# Reading an antibody interface on an AbiEi antitoxin

## The surface being covered

The binder covers a patch made of helix, strand and loop, with two characters. One side is rich in lysine and arginine, and the other is greasy, with a few polar loop residues at its rim. The target is the transcriptional regulator AbiEi antitoxin, part of a type IV toxin–antitoxin system, from the Microgenomates group. The binder is an antibody Fv, with one heavy-chain and one light-chain domain.

Structures and outcomes here are computed, not measured in a laboratory, so whether any of these designs really binds is unknown.

Target sequence: MKNLTYSLNKLPQTVFTTREIALILGETNSDIVKSKINYYVKRGEIFALRRGMYAKDSTFSECEMITKLYTPSYISFETILSKNGVVFQYDSRIHAASYLTREITVGTIKIYYKKIKAEILTNPMGIGYENYFPEATVERAFLDTIYCYGKRQFDNVEPIDFEKCEDMLSIYEEKITKEDIQSYAHNK

Starting design: VH: QVHLVQSGAEVKKPGASVKVSCKASGYTSPYYLIHWVRQAPGQRLEWMGWIDMYDGEARYSQKFQDRVTITRDTSASTAYMELSSLRSEDTAVYYCALIGEGEGMTARDIWGQGTMVTVSS VL: DIVMTQSPDSLAVSLGERATINCKSSQNHLSSLIALLKFAWYQQKPGQPPKLLFYWASTRASGVPDRFSGSGSGTDFTLTISSLQAEDVAVYYCHQSFKGLQTFGGGTKVEIK

Residues are counted straight along each chain, not by an antibody numbering scheme. In the starting model, the heavy-chain loops sit over the target's helical K36, Y39, K42 and R43. Light-chain CDR-L1 lies against the target's F47, L49, F60 and V106.

## The greasy patch under CDR-L1

Does the binder bind the target better or worse than the starting design when light-chain CDR-L1 takes the mutation L37R?

Better, by a wide margin: predicted binding improves greatly, and L37R defines the current lead. Light-chain L37 packs on the target's L49. R37 keeps that packing and adds a hydrogen bond to the backbone of L49, while light-chain L33 gains contact with I109. Arginine probably works here because its long side chain offers both greasy and polar contact.

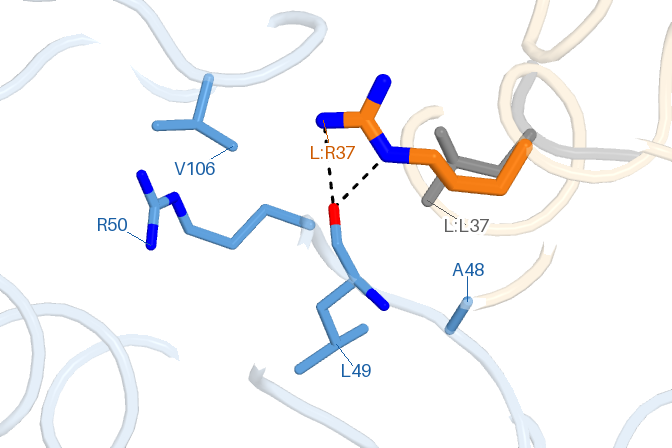
Light-chain L37R near the target's A48, L49, R50 and V106, with the old side chain in gray, the new one in orange and the target's residues in blue. Here and below, any dashes link polar atoms that lie close in one sampled model; only those that persist from model to model count as bonds in the text.

What is the impact of light-chain I34N, also in CDR-L1, on binding strength?

Predicted binding strength falls sharply, so the current lead stays. Light-chain I34 packs on the target's F47, L49, S58 and F60. With N34 the model no longer settles on a trustworthy pose, so no replacement contacts can be read. A polar side chain is likely a poor match for such greasy surroundings.

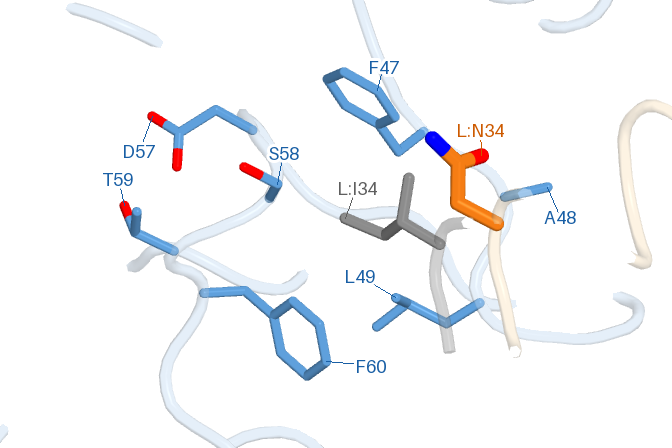
Light-chain I34N near the target's F47, A48, L49, D57, S58, T59 and F60.

## Both first loops, and heavy-chain CDR-H2

Is complex formation favoured or disfavoured by heavy-chain Y31R + light-chain L33F, one mutation in each chain's first loop?

Strongly disfavoured, by prediction, and the current lead is unchanged. Heavy-chain Y31 packs on the target's M1, K36 and Y39; light-chain L33 packs on L49, F60, V106 and I109. Neither new side chain has a reliable modelled position. R31 would bring positive charge towards K36, a plausible cost, but the trial cannot separate the two mutations.

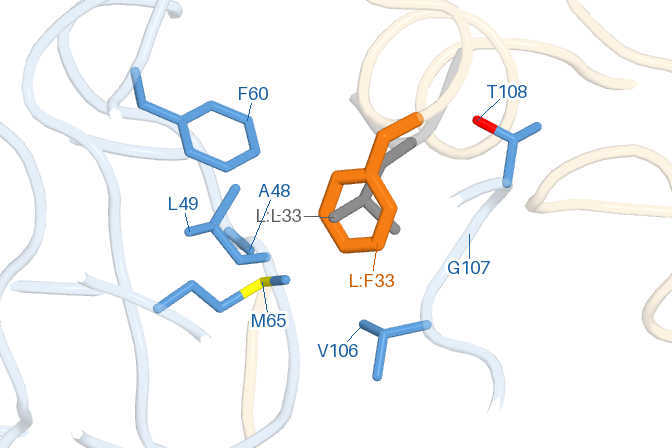
Light-chain L33F near the target's A48, L49, F60, M65, V106, G107 and T108.

Suppose someone swaps in heavy-chain L33Y + D52V, in CDR-H1 and CDR-H2, + light-chain W56E in CDR-L2. Is that an upgrade?

No, a severe downgrade in predicted binding; the current lead stands. Heavy-chain L33 packs on the target's Y39, K42 and R43. Heavy-chain D52 hydrogen-bonds to Y39 and forms a salt bridge with R43, and light-chain W56 packs on R50. The variant's pose is too uncertain to show what replaces these. Valine cannot keep the salt bridge, which probably contributes, though the other two mutations may matter as much.

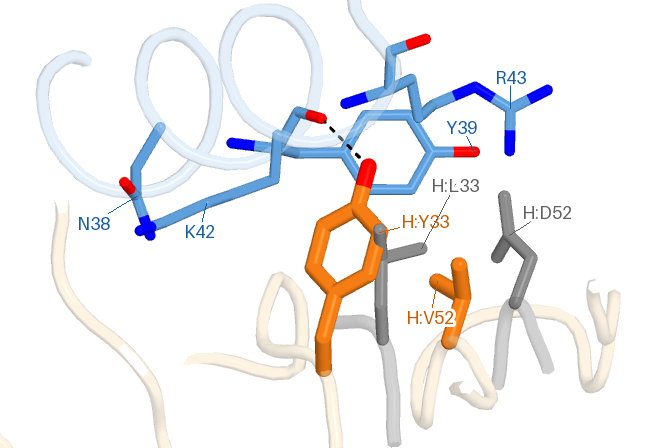
Heavy-chain L33Y and D52V near the target's N38, Y39, K42 and R43.

After heavy-chain Y32W + L33F in CDR-H1 and Y54I in CDR-H2, does the binder attach better than before?

No, it is predicted to attach far less well, and the current lead is kept. Heavy-chain Y32 only grazes the target's Y39, L33 packs on Y39, K42 and R43, and Y54 packs on M1. The model places none of the replacements with confidence. All three stay hydrophobic, so nothing here explains the size of the loss or shows which mutation causes it.

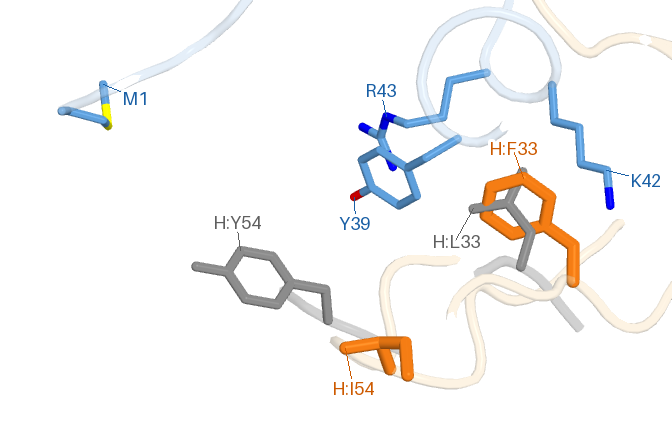
Heavy-chain L33F and Y54I near the target's M1, Y39, K42 and R43.

## The edge at CDR-L3

Does light-chain K99R, in CDR-L3, make the binder better or worse than the current lead?

Neither: predicted binding is about the same, and the mutation is not carried forward. Light-chain K99 has only a glancing contact with the target's R43, and R99 makes similarly light contact with R43 and G44. Swapping one positive side chain for another at a spot with so little contact would be expected to change little.

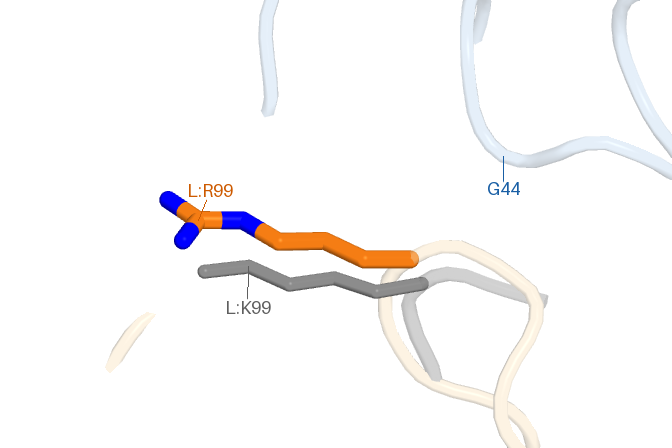
Light-chain K99R near the target's G44.

## CDR-H3 and the tip of CDR-L1

What does heavy-chain M105T in CDR-H3 + light-chain L30E in CDR-L1 do to binding strength?

Predicted binding strength increases, and both mutations enter the current lead. Heavy-chain M105 packs on the target's K34, whereas T105 has no steady contact. Light-chain L30 packs on S58, and E30 does the same. On paper a contact is lost and none is gained, so the contacts do not explain the improvement, and the two mutations cannot be credited separately.

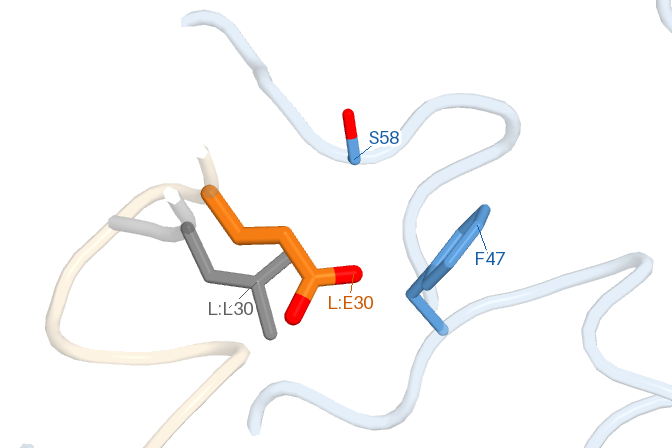
Light-chain L30E near the target's F47 and S58.

Is complex formation favoured or disfavoured by heavy-chain E103D + light-chain E30L + I34L, which touch CDR-H3 and CDR-L1 and return position 30 to its original leucine?

Neither, according to the prediction; formation is about as likely as before, and the current lead stays. Heavy-chain E103 hydrogen-bonds to the target's Y54; D103 packs on Y54 instead, and its backbone bonds to N38. Light-chain L34 holds on to F47, S58 and F60 but gives up L49, and L30 only brushes F47 and S58. Light-chain S31 loses its backbone bond to S58, while heavy-chain R59 gains a salt bridge with E45. These gains and losses may roughly cancel.

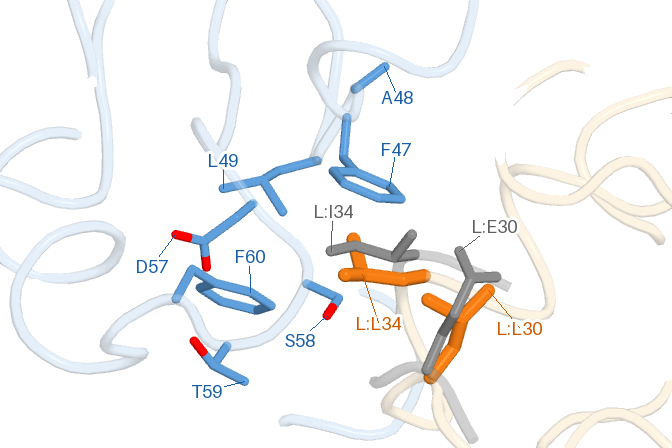
Light-chain I34L and E30L near the target's F47, A48, L49, D57, S58, T59 and F60.

Suppose someone swaps in heavy-chain Y31P + light-chain E30P, a proline in each first loop. Is that an upgrade?

No, predicted binding is far worse, and neither proline is kept. Heavy-chain Y31 packs on the target's K36 and Y39, and light-chain E30 packs on S58. The modelled complex loses its definition, leaving no new contacts to trust. Proline restricts the backbone, so one or both loops may no longer adopt the shape they need.

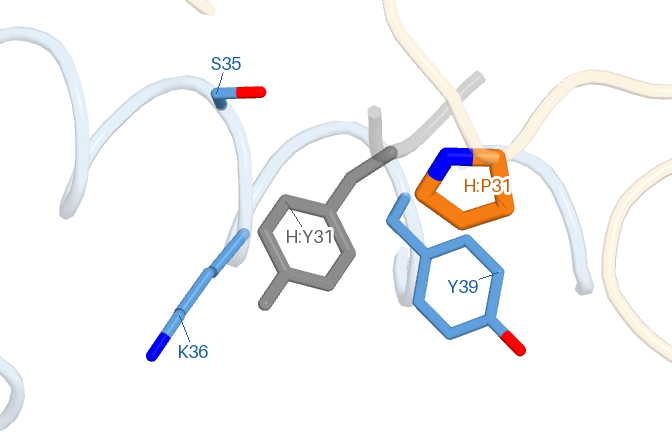
Heavy-chain Y31P near the target's S35, K36 and Y39.

After light-chain I34F in CDR-L1, does the binder attach better than before?

No, it is expected to attach much less well, and the current lead is unchanged. F34 keeps every target contact of I34 (F47, L49, S58 and F60) and adds D57. The trouble shows next door: light-chain E30 loses its packing on S58, and S31 loses both a backbone bond to S58 and its packing on F60. The larger ring may be displacing its neighbours.

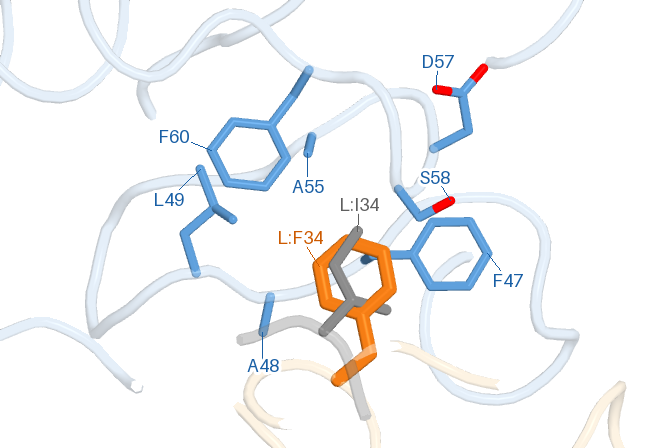
Light-chain I34F near the target's F47, A48, L49, A55, D57, S58 and F60.

Does the binder do better or worse than the current lead with heavy-chain Y31H in CDR-H1 + E103R in CDR-H3 + light-chain L36V in CDR-L1?

Worse, with a large predicted drop, so none of the three is adopted. Heavy-chain Y31 packs on the target's K36 and Y39, E103 hydrogen-bonds to Y54, and light-chain L36 lightly touches G107. The variant's pose cannot be relied on. E103R reverses a charge beside a lysine-rich surface, which could well hurt, but the trial does not isolate it.

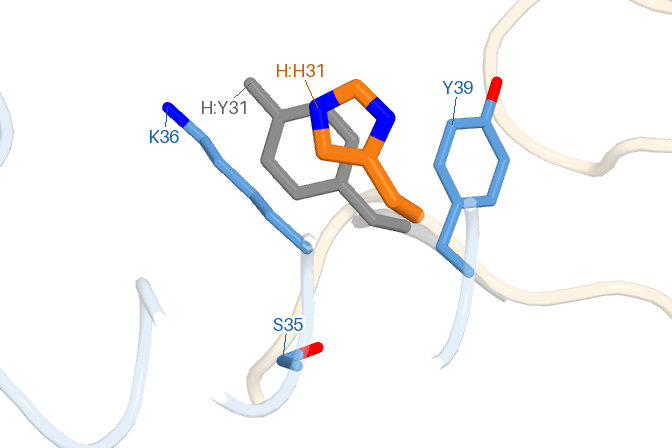
Heavy-chain Y31H, laid onto the earlier design's pose, near the target's S35, K36 and Y39.

## CDR-L3 and the polar rim

What is the impact on binding strength of heavy-chain E103D in CDR-H3 + light-chain K38N in CDR-L1 + light-chain K99R in CDR-L3?

Predicted binding strength increases, and all three mutations join the current lead. Light-chain K99 has no steady contact here, but R99 packs on the target's F47, forms a salt bridge with D57 and hydrogen-bonds to S58. Light-chain N38 gives up the packing of K38 on F47, and heavy-chain D103 trades a bond to Y54 for a light touch on K34. The new pairing of opposite charges probably helps. Still, K99R alone made no difference in an earlier lead, so the gain belongs to the combination.

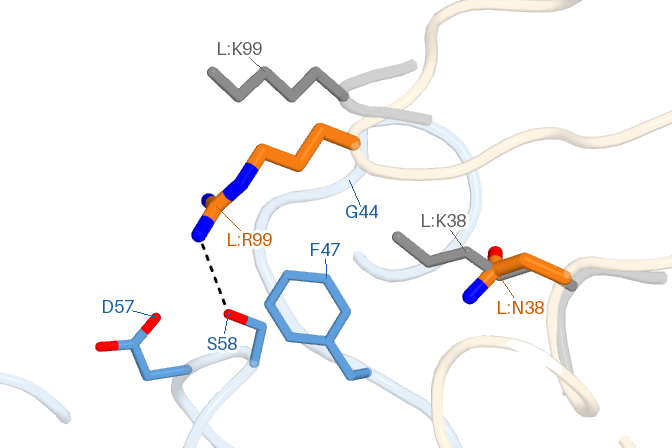
Light-chain K99R and K38N near the target's G44, F47, D57 and S58.

Is complex formation favoured or disfavoured by light-chain F98Y, the neighbouring position in CDR-L3?

Neither; the computed result is about level, and F98 remains in the current lead. Both side chains pack on the target's F47 and S58, and Y98 adds a hydrogen bond to S58. Since R99 already bonds to S58, the extra bond may be largely redundant.

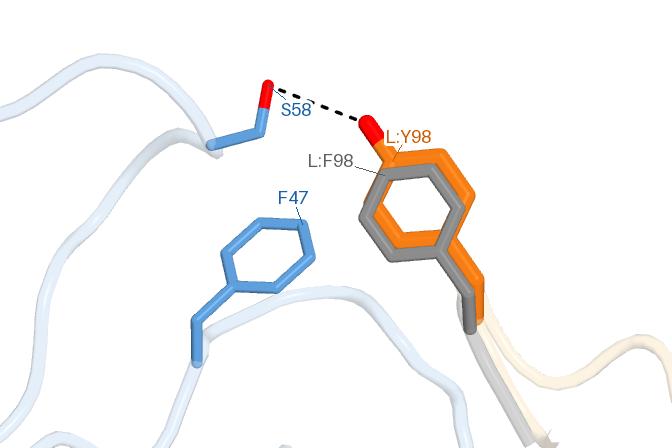
Light-chain F98Y near the target's F47 and S58.

## Heavy-chain loops on the helix, with CDR-L1 alongside

Suppose someone swaps in heavy-chain Y31T in CDR-H1 + R59Y beside CDR-H2's acidic residues. Is that an upgrade?

No, it is a downgrade in predicted binding, and the current lead holds. Heavy-chain T31 keeps the target's Y39 but loses M1 and K36, as might be expected of a much smaller side chain. R59 bonds to the backbone of R43 despite the like charge nearby, while Y59 makes no steady contact. Heavy-chain D55 also loses its salt bridge with R43. The share of each mutation is unresolved.

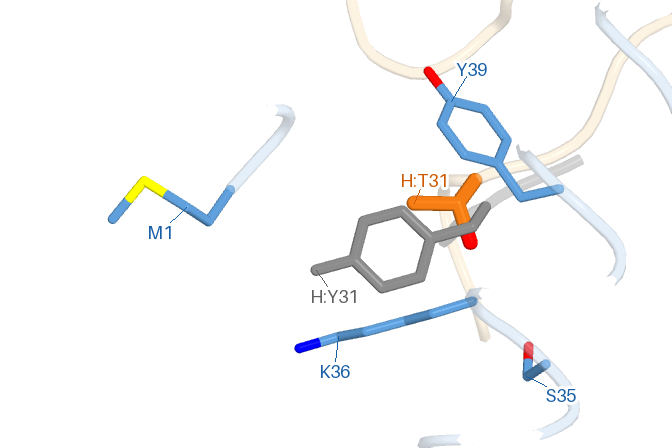
Heavy-chain Y31T near the target's M1, S35, K36 and Y39.

After heavy-chain Y31K + light-chain L33N in the two first loops, + light-chain G100Q in CDR-L3, does the binder attach better?

No, it is predicted to attach far less well, and the current lead stays. Heavy-chain K31 retains only the target's Y39. Light-chain N33 gives up L49 and V106, keeps I109, and gains G107 and a bond to the backbone of T108. Q100 adds a bond to the backbone of R43. New polar contacts evidently do not compensate in the model, perhaps because asparagine suits a greasy patch poorly.

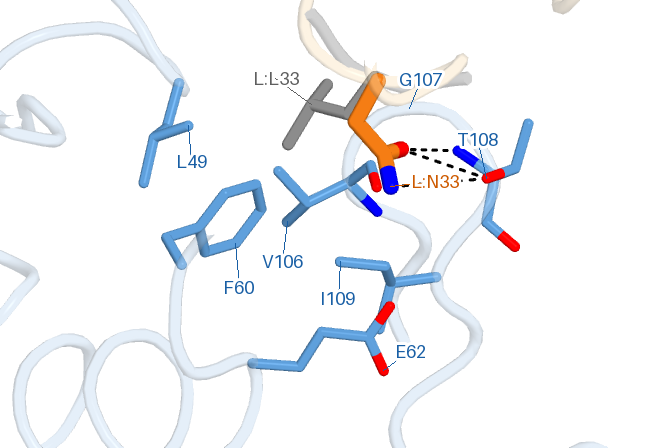
Light-chain L33N near the target's L49, F60, E62, V106, G107, T108 and I109.

Is the binder better or worse than the current lead with heavy-chain S29D in CDR-H1 + G100D in CDR-H3 + light-chain L33F in CDR-L1?

Worse, by a large predicted margin; nothing is carried forward. Heavy-chain D29 keeps the hydrogen bond to the target's S35. The backbone bond from G100 to K42 gives way to a D100 bond to N38. Light-chain F33 keeps L49, V106 and I109 and adds F60 and G107. Elsewhere, heavy-chain D55 loses R43, and light-chain F98 loses F47 and S58. Those losses may matter, but the contacts do not single out a cause.

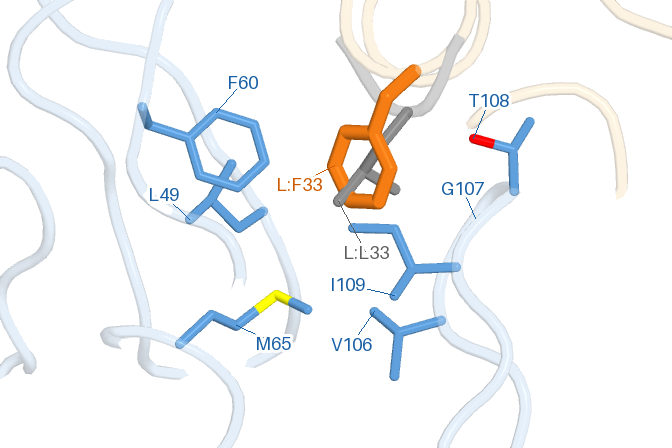
Light-chain L33F near the target's L49, F60, M65, V106, G107, T108 and I109.

What do light-chain S31F + L33A, both in CDR-L1, do to binding strength?

Predicted binding strength decreases, and the current lead is retained. F31 packs on the target's S58, but A33 only skims L49 and V106, where L33 packs firmly, and it no longer reaches I109. Light-chain R37 also loses its bond to the backbone of L49, and W56 its packing on R50. Alanine is probably too small to fill the space, though S31F may share the blame.

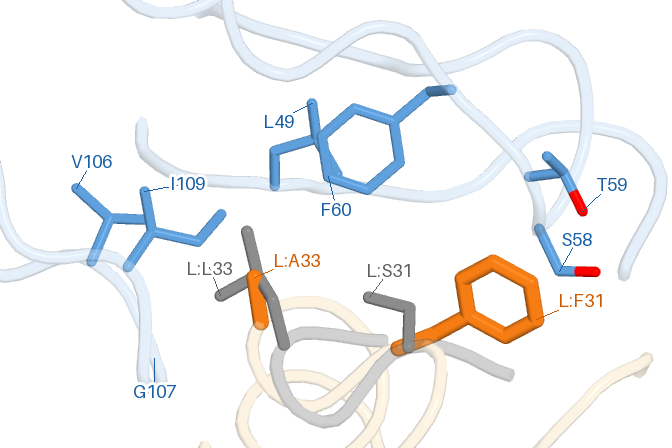
Light-chain L33A and S31F near the target's L49, S58, T59, F60, V106, G107 and I109.

## The leading design

The best design overall is the lead set by heavy-chain E103D + light-chain K38N + K99R, on top of light-chain L37R + L30E and heavy-chain M105T. It is predicted to bind far better than the starting design.

Final design: VH: QVHLVQSGAEVKKPGASVKVSCKASGYTSPYYLIHWVRQAPGQRLEWMGWIDMYDGEARYSQKFQDRVTITRDTSASTAYMELSSLRSEDTAVYYCALIGEGDGTTARDIWGQGTMVTVSS VL: DIVMTQSPDSLAVSLGERATINCKSSQNHESSLIALRNFAWYQQKPGQPPKLLFYWASTRASGVPDRFSGSGSGTDFTLTISSLQAEDVAVYYCHQSFRGLQTFGGGTKVEIK

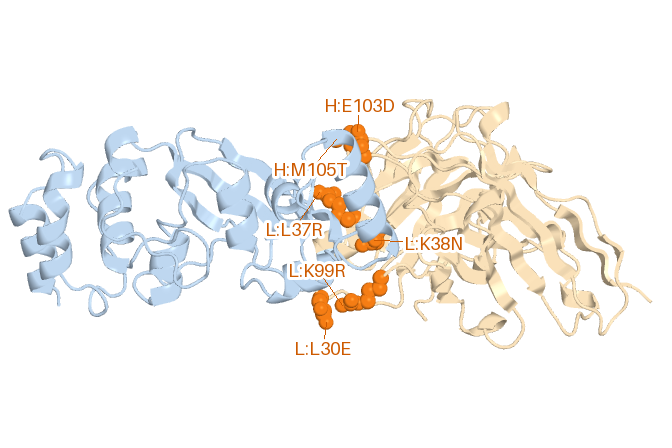
The whole final complex, with the target in pale blue, the binder in pale orange and the side chains that differ from the start as orange spheres.

## What this target wants from a binder

The predictions favor a greasy core in light-chain CDR-L1. Position 34 wants a mid-sized aliphatic side chain: asparagine and phenylalanine each fail alone, while leucine is tolerated in company. Position 33 seems to want leucine, since phenylalanine, asparagine and alanine all appear in losing trials, though never alone. Position 37 is the clearest lesson, because arginine by itself brings a large predicted gain over leucine.

At the rim, arginine at light-chain position 99 can reach the target's D57 and S58, but its benefit appears only alongside other mutations. F98 can be phenylalanine or tyrosine.

On the helix side, the predictions favor keeping heavy-chain Y31 against the target's M1, K36 and Y39. Five replacements all accompany losses, each with partners that may share the blame. Acidic D52, D55 and E57 suit the target's R43, and L33 is best left alone on present evidence. At heavy-chain position 103, aspartate is acceptable, while arginine appears only in a losing combination.

What to avoid, then, is polarity or extra bulk in the greasy core, proline in the first loops, and the loss of acidic partners for R43. A longer contact list is not enough: I34F gains a contact and is still predicted to bind far worse.